Mutations in a Minibinder Directed at XerD

The target is the bacterial tyrosine recombinase XerD.

Target sequence: MTDYLFGNFTFQNLGLLITLYTGMRIGEVSALKWYDVDLVEGVFHVDATIQRIYFFDEEEGKKRTKVIMDSAKTINSTRDIPISKKLLPILKSVKKVVNDDFFVLSNGPKPIEPRTYRNYYKKVLDKLNIRRIKFHGLRHTFATYLIEGGADVKTTSVLLGHSKTSITMDIYVHPNMQQKRSAIDKFLK

Starting minibinder sequence: MTLYERVMEFLEERKDNPFARVVMRRARKIEKIAEEKGMSEEEFDEKIIDLFWIFLTELEDEEEED

Here is the predicted structure of the unmutated complex.
């Protein structure tokens, strides 16, 4: 798949490459803007996500409707992810000619919604005659690379944007091992 | 059962998930290193818990995307 994506440039194919090398969630890559591609610091700034829930706001065109409303508990996953050496050349070339305020996936003022982008991903898999893998599988591929490459577990967790919001409701603060054991015992028989 | 054994049993029940198998492989590698270096039980359990935390968080995220 990566050889196809590098050899067949579209902004949507670039988005799949970015996902493979960063492990971003589908909503995070859908929300990624060119401003978030920081070639000076050599990082992606991951600080927004898009979900299907619309909040109608007619005032502000830039930050209004594509940010989570009722289920917006996932923003706590802000992080910087290093730009891989394999992505850097293509990003340097493309960023010379893009508008910083545009979304990366559309290269325009409107995002591509996660459902639409998931369907695009499925079409790429079908074109390449590749087995069905959920979009989240790209993120697991990134996580697998880190884990099998010997990356520190805490660094892996940070790069994946693991927050304390959902699993940590009972263990809101993880200052010591006993609290971690208690949380895990909830899942172990 | 030890913490390690409980974690491995949980992962084995979910081995259809390819990521569970990756986590199991890493856990076995940590266990081998722990034996070779004489790692304390507390340090070993810490590493296993931190690794298992990654799996649990990814499992929850995957369910939310569906």
């Amino acid at each position: 798949m990566t050889d196809y994506l590098f050899g067949n440039f579209t902004f949507q194919n670039l988005g799949l490459l970015i996902t493979l090398y960063t492990g971003m969630r589908i909503g995070e890559v859908s929300a990624l803007k060119w401003y978030d591609v920081d070639l000076v610091e050599g990082v992606f700034h991951v600080d927004a996500t898009i979900q299907r829930i619309y909040f109608f706001d007619e005032e502000e065109g830039k930050k209004r409707t594509k940010v989570i409303m009722d289920s917006a508990k996932t923003i706590n996953s802000t992080r910087d992810i290093p730009i891989s050496k394999k992505l850097l050349p293509i990003l340097k070339s493309v960023k010379k000619v893009v508008n910083d305020d545009f979304f990366v996936l559309s290269n325009g003022p409107k995002p591509i919604e996660p459902r639409t982008y998931r369907n695009y991903y499925k079409k790429v898999l079908d074109k390449l005659n590749i087995r069905r893998i959920k979009f989240h599988g790209l993120r697991h591929t990134f996580a697998t690379y880190l884990i099998e490459g010997g990356a520190d577990v805490k660094t892996t967790s940070v790069l994946l944007g693991h927050s304390k919001t959902s699993i940590t409701m009972d263990i809101y603060v993880h200052p010591n091992m006993q609290q971690k054991r208690s949380a895990i015992d909830k899942f172990l028989k | 059962m030890t913490l390690y054994e409980r974690v491995m049993e949980f992962l084995e029940e979910r081995k259809d998930n390819p990521f569970a198998r990756v986590v199991m492989r890493r856990a076995r590698k940590i266990e081998k290193i722990a034996e070779e270096k004489g790692m304390s039980e507390e340090e070993f359990d810490e590493k296993i818990i931190d690794l298992f935390w990654i799996f649990l968080t990814e499992l929850e995220d995957e369910e939310e995307e569906d």

All structures and binding outcomes described here come from computational prediction, not measurement.

1. The first variant carries D61E, at a position in the binder's third helix where Asp61 forms salt bridges with target Arg25 and Arg139. All told, it is predicted to bind the target more strongly. Glu61 keeps only the Arg25 bridge, but binder Glu65 gains one to target Arg118, so the longer side chain may let its neighbors settle more favorably. This variant becomes the parent sequence, on which further mutations are made.

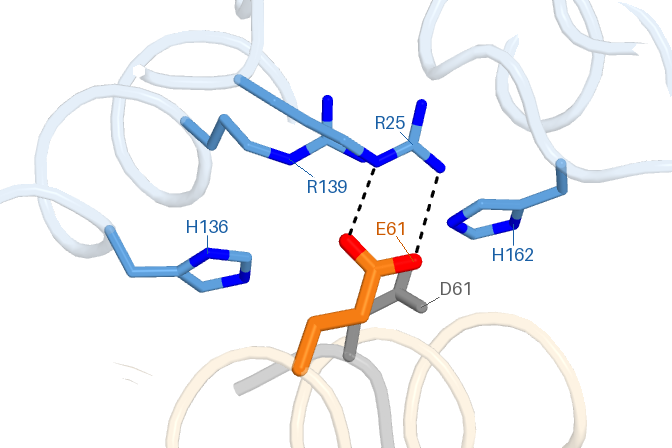
D61E beside target Arg25, His136, Arg139 and His162, with the old side chain gray, the new one orange and target residues blue. Only one of the repeated predictions is pictured each time, with dashes for its possible hydrogen bonds; the text follows the consensus of the predictions, so the two can differ.

2. P18S and A20S replace second-helix residues that have no steady target contact. The pair boosts predicted affinity and is carried forward. Neither serine contacts the target consistently, although binder Trp53 and Thr57 gain hydrogen bonds to target Thr165. The benefit is presumably indirect.

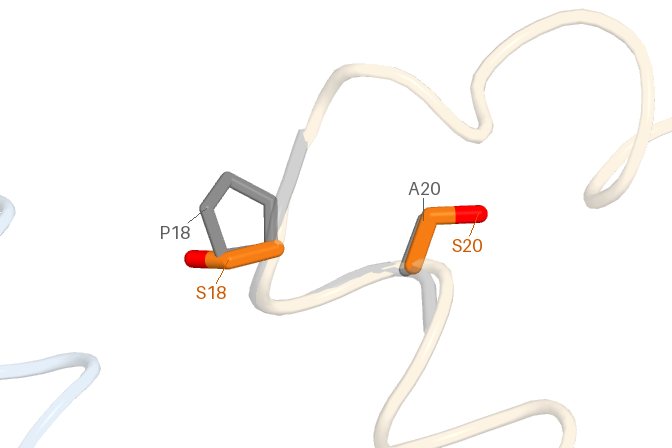
P18S and A20S, with no target residue close enough to draw.

3. D50S and E58D alter the third helix, where Asp50 pairs with target Lys180, and Glu58 pairs with target Arg139 and hydrogen-bonds to His136 and His162. Once both are introduced, the modelled interaction weakens sharply, and they are discarded. Ser50 rests against target Val153, while Asp58 bonds to His136 and His140 but loses Arg139 and His162. Shorter reach may be responsible, though the two effects cannot be separated.

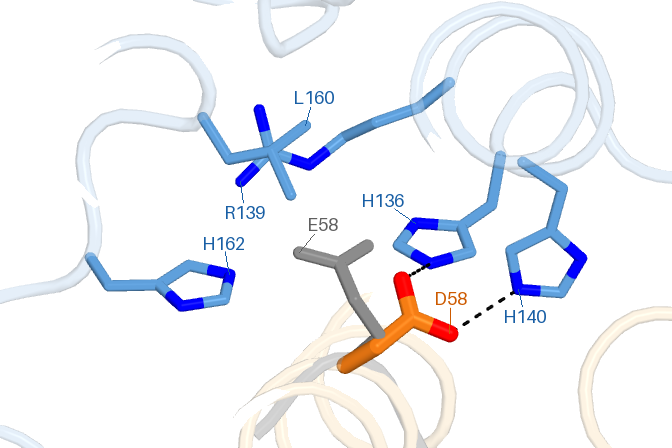
E58D among target His136, Arg139, His140, Leu160 and His162.

4. I49V, I54T and E61D shorten three binder side chains. Ile49 lies against target Met177, Lys180, Arg181 and Ile184; Ile54 against Val153, Thr156, Ser157 and His162; and Glu61 pairs with Arg25 and, in this comparison, Arg139. Taken together, the mutations appear to disfavor binding strongly in the model and are dropped. Val49 and Asp61 keep their partners, whereas Thr54 retains only Val153, making lost packing there a plausible contributor.

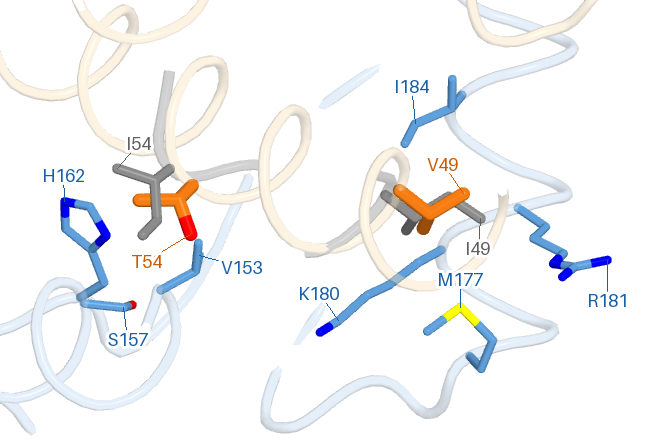
I49V and I54T near target Val153, Ser157, His162, Met177, Lys180, Arg181 and Ile184.

5. W53E replaces a third-helix tryptophan that hydrogen-bonds to target Thr165 and contacts Ile167, Tyr172, Pro175, Lys180, Ala183 and Ile184. By the model's reckoning, the variant is a weaker binder than the parent sequence, which is retained. Glu53 reaches only target Thr168. A smaller, charged side chain probably cannot cover this broad, largely nonpolar surface.

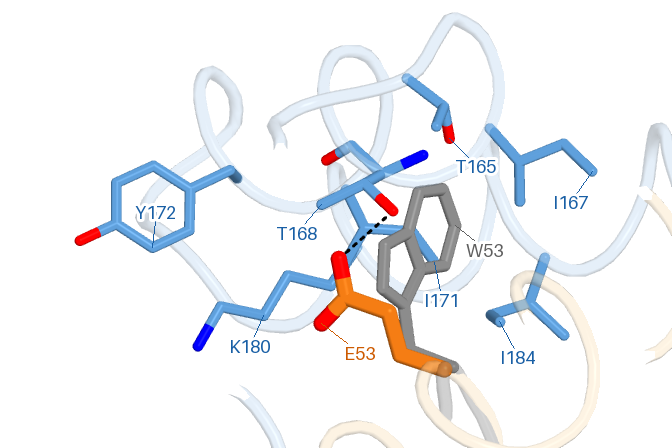
W53E amid target Thr165, Ile167, Thr168, Tyr172 and Ile184.

6. E62D shortens binder Glu62, which rests on target His136 at the end of the third helix. All told, the variant is predicted to bind about as well as the parent sequence and is not adopted. Asp62 adds a salt bridge and a backbone hydrogen bond to target Lys134, plus contact with His140. The cost of desolvating the charges may offset these gains.

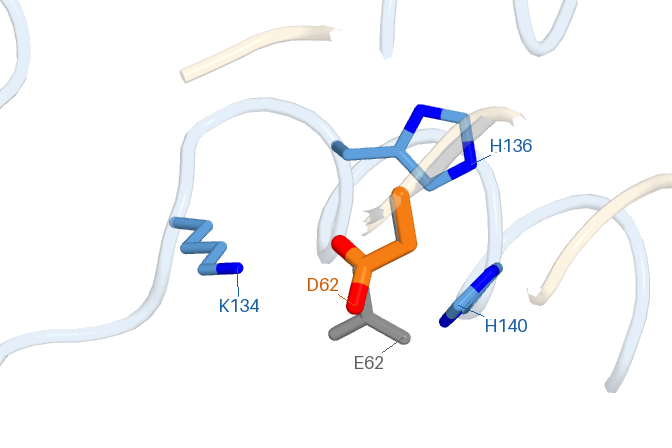
E62D beside target Lys134, His136 and His140.

7. E42D and I49L change binder Glu42, which grazes target Arg181, and Ile49, which contacts Met177, Lys180, Arg181 and Ile184. The mutations compromise predicted affinity and are set aside. Asp42 gains a salt bridge to Arg181, but Leu49 loses Met177 and Arg181, and binder Trp53 loses some of its contacts. Isoleucine's shape may suit this site better, though neither mutation is isolated here.

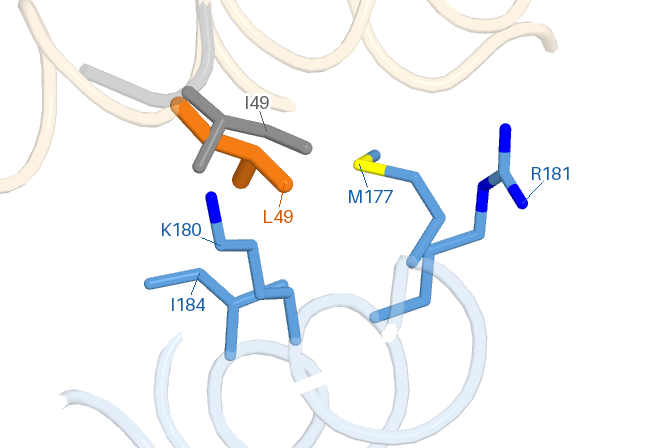
I49L against target Met177, Lys180, Arg181 and Ile184.

8. E58M removes the charge of binder Glu58, which pairs with target Arg139 and hydrogen-bonds to His136 and His162. Once it is introduced, the modelled interaction persists essentially unaltered, and the parent sequence stands. Met58 loses the side-chain polar bonds but still lies against target Arg139, His140 and His162. Length and packing therefore seem able to substitute for charge here.

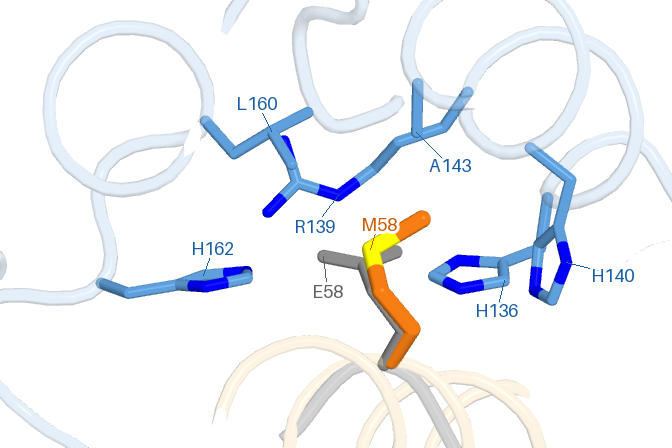
E58M among target His136, Arg139, His140, Leu160 and His162.

9. W53L exchanges binder Trp53, which spans the target surface from Thr165 to Ile184, for a smaller hydrophobic residue. Taken on its own, it appears to disfavor binding in the prediction and is rejected. Leu53 touches only target Ile171, Tyr172 and Ile184. Together with W53E, this suggests that the site needs the large indole ring, and that hydrophobicity alone is insufficient.

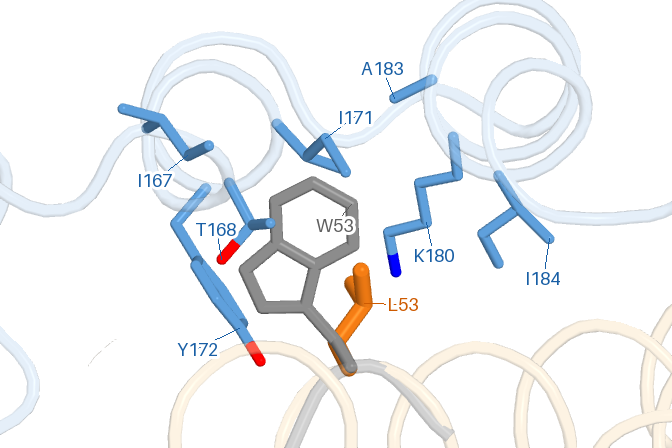
W53L near target Ile167, Ile171, Tyr172 and Ile184.

10. F10Y, D50I and E62N replace first-helix Phe10, which contacts target Phe187 and Leu188; Asp50, paired with target Lys180; and Glu62, lying on target His136. By the model's reckoning, this variant is a far weaker binder than the parent sequence and is not kept. Ile50 reaches target Val153, Lys154 and Tyr172, and Asn62 adds Lys134 and His140, but Tyr10 loses Phe187. Binder Glu46 and Ile49 also leave target Met177, suggesting a shifted third helix, for which no single mutation can be blamed.

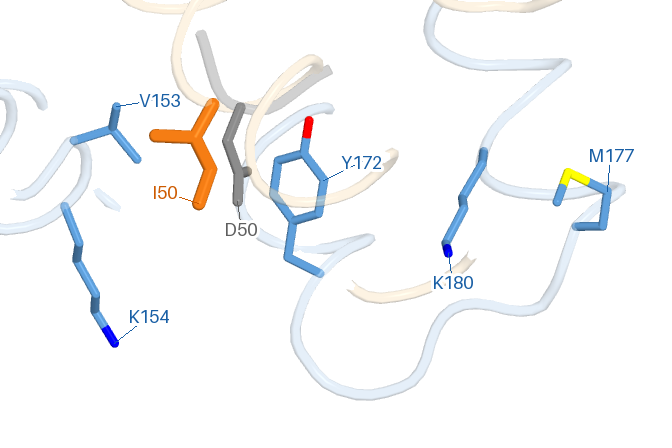
D50I near target Val153, Lys154, Tyr172 and Lys180.

11. F10Y, K47Q and E62Y replace binder Phe10, lying on target Phe187 and Leu188; Lys47, which has no steady contact; and Glu62, lying on target His136. All told, the variant is predicted to bind more strongly and becomes the parent sequence. Tyr10 keeps both partners, Gln47 makes no steady contact, and Tyr62 spreads over target Lys134, His136 and His140. Asp62 and Asn62 reached the same residues, so any contribution from Tyr62 may come from its aromatic surface.

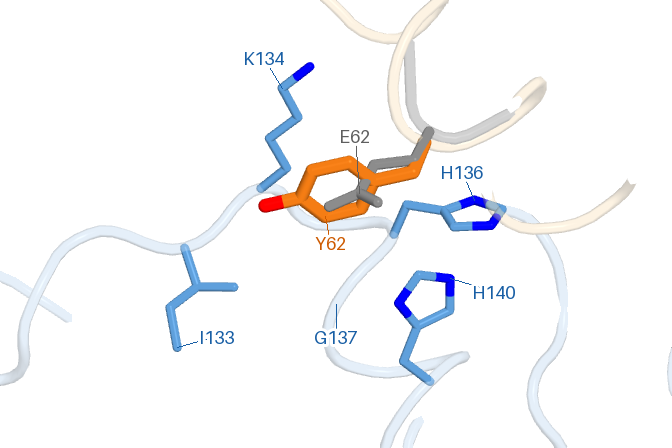
E62Y beside target Lys134, His136, Gly137 and His140.

12. E61Q neutralizes binder Glu61, which pairs with target Arg25 and rests on His136. The mutation compromises predicted affinity and is discarded. Gln61 keeps the His136 contact but loses the salt bridge. Since the two side chains are similar in size, negative charge probably matters beside this basic patch.

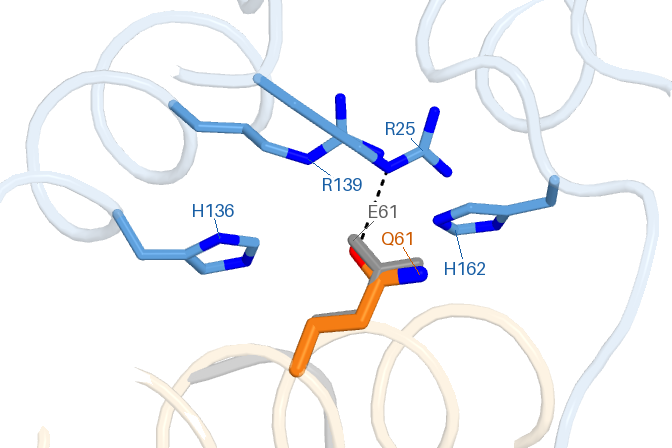
E61Q near target Arg25, His136, Arg139 and His162.

13. N17Y replaces a binder loop asparagine with no steady target contact. Once it is introduced, the modelled interaction remains much the same, and the parent sequence is unchanged. Tyr17 lies against and hydrogen-bonds to target His140, but binder Val22 loses target Glu148 and binder Glu58 loses target Leu160. Gains and losses may cancel.

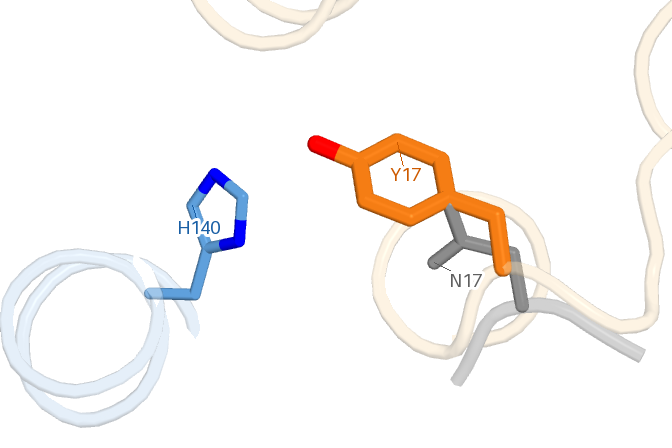
N17Y beside target His140.

14. E61D shortens binder Glu61, the partner of target Arg25 and His136. Taken on its own, it appears to disfavor binding in the model, so glutamate stays. Asp61 keeps both partners, but binder Glu58 and Glu65 lose hydrogen bonds to target His140 and Lys134, respectively. As in the first variant, glutamate's length seems to accommodate the neighboring contacts better.

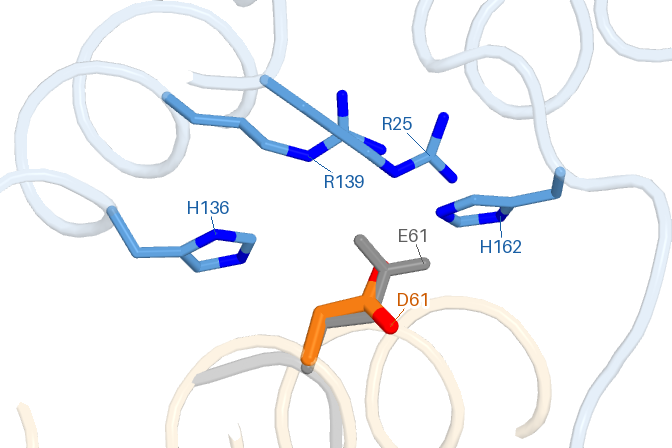
E61D near target Arg25, His136, Arg139 and His162.

15. L51F enlarges third-helix Leu51, which only brushes target Val153. By the model's reckoning, the variant is a much weaker binder than the parent sequence and is dropped. Phe51 makes no better contact, while binder Val22 loses target Glu148 and binder Arg26 loses target Gly150 and Ala151. The ring may displace the binder's second helix.

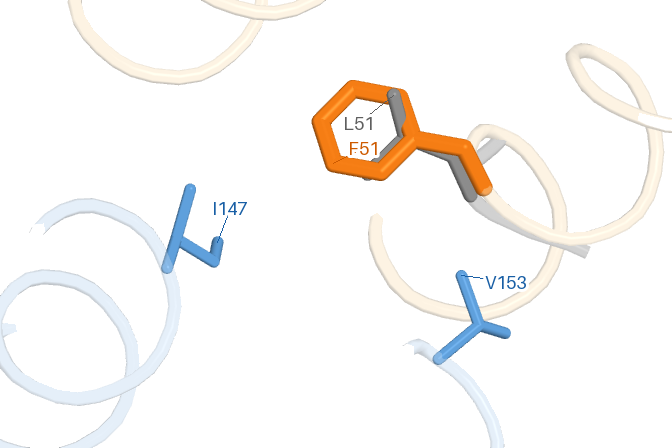
L51F near target Ile147 and Val153.

16. D50I, T57M and E58M replace polar third-helix residues. Asp50 pairs with target Lys180, Thr57 contacts His162 and Thr165, and Glu58 bonds to His136, Arg139, His140 and His162. All told, the variant is predicted to bind more strongly and becomes the parent sequence. Ile50 lies on target Val153 and Lys154, Met57 on Leu160 and Ser163, and Met58 on His136, Arg139 and His140. Nonpolar packing apparently outweighs the lost polar bonds. E58M alone was neutral and D50I earlier belonged to an unfavorable set, so the benefit may depend on the combination.

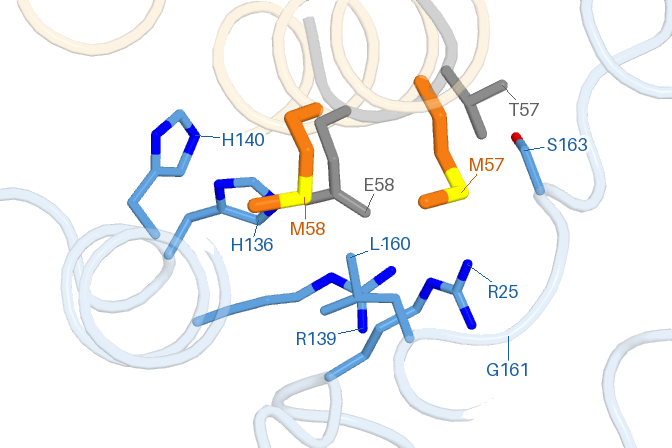
T57M and E58M near target His136, Arg139, His140, Leu160 and Ser163.

17. E42D shortens binder Glu42, which now only skims target Met177. The mutation boosts predicted affinity and is retained. Asp42 rests on Met177 and forms a salt bridge with target Arg181, while binder Glu46 gains one to target Lys180. The shorter acid probably sits better against this basic helix, which points to I49L as the liability in the seventh variant, although the parent sequence differs.

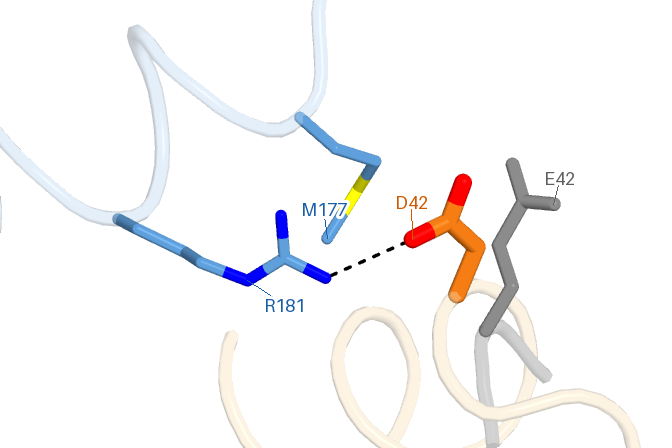
E42D beside target Met177 and Arg181.

The best design overall carries F10Y, P18S, A20S, E42D, K47Q, D50I, T57M, E58M, D61E and E62Y. It is predicted to bind far better than the starting design, with a confidently modelled interface.

Final sequence: MTLYERVMEYLEERKDNSFSRVVMRRARKIEKIAEEKGMSEDEFDEQIIILFWIFLMMLEEYEEED

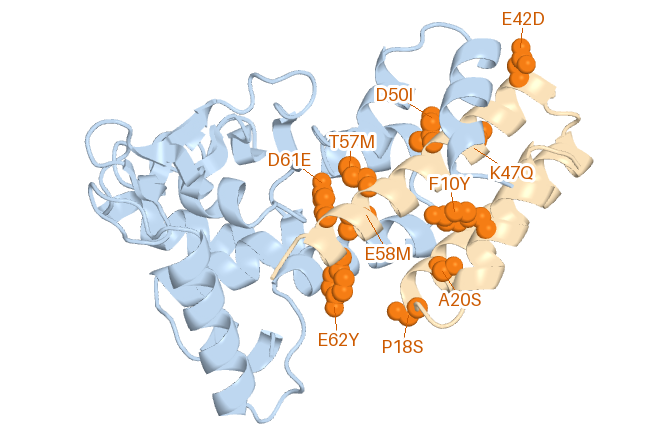
The final complex, with the target pale blue, the binder pale orange and side chains that differ from the start as orange spheres.

Against XerD, the predictions favor a third helix with a hydrophobic middle and acidic ends. Binder Trp53 suits the broad patch around target Thr168 and Ile171, while isoleucines at 49 and 54 appear best preserved, on evidence from combined mutations. Ile50, Met57 and Met58 are favored as a group. At one end, aspartate at 42 meets target Arg181. At the other, position 61 needs both the charge and the length of glutamate beside target Arg25 and Arg139, and Tyr62 may help by covering His136 and His140. Aromatic binder residues at 10 and 19 complete the modelled interface, on target Phe187 and Ile147, respectively.

The predictions disfavor shrinking Trp53, neutralizing or shortening Glu61, and placing a bulky ring at 51. Combinations that shorten residues 54 or 58 also fare poorly, and added contacts at the periphery do not by themselves improve predicted binding.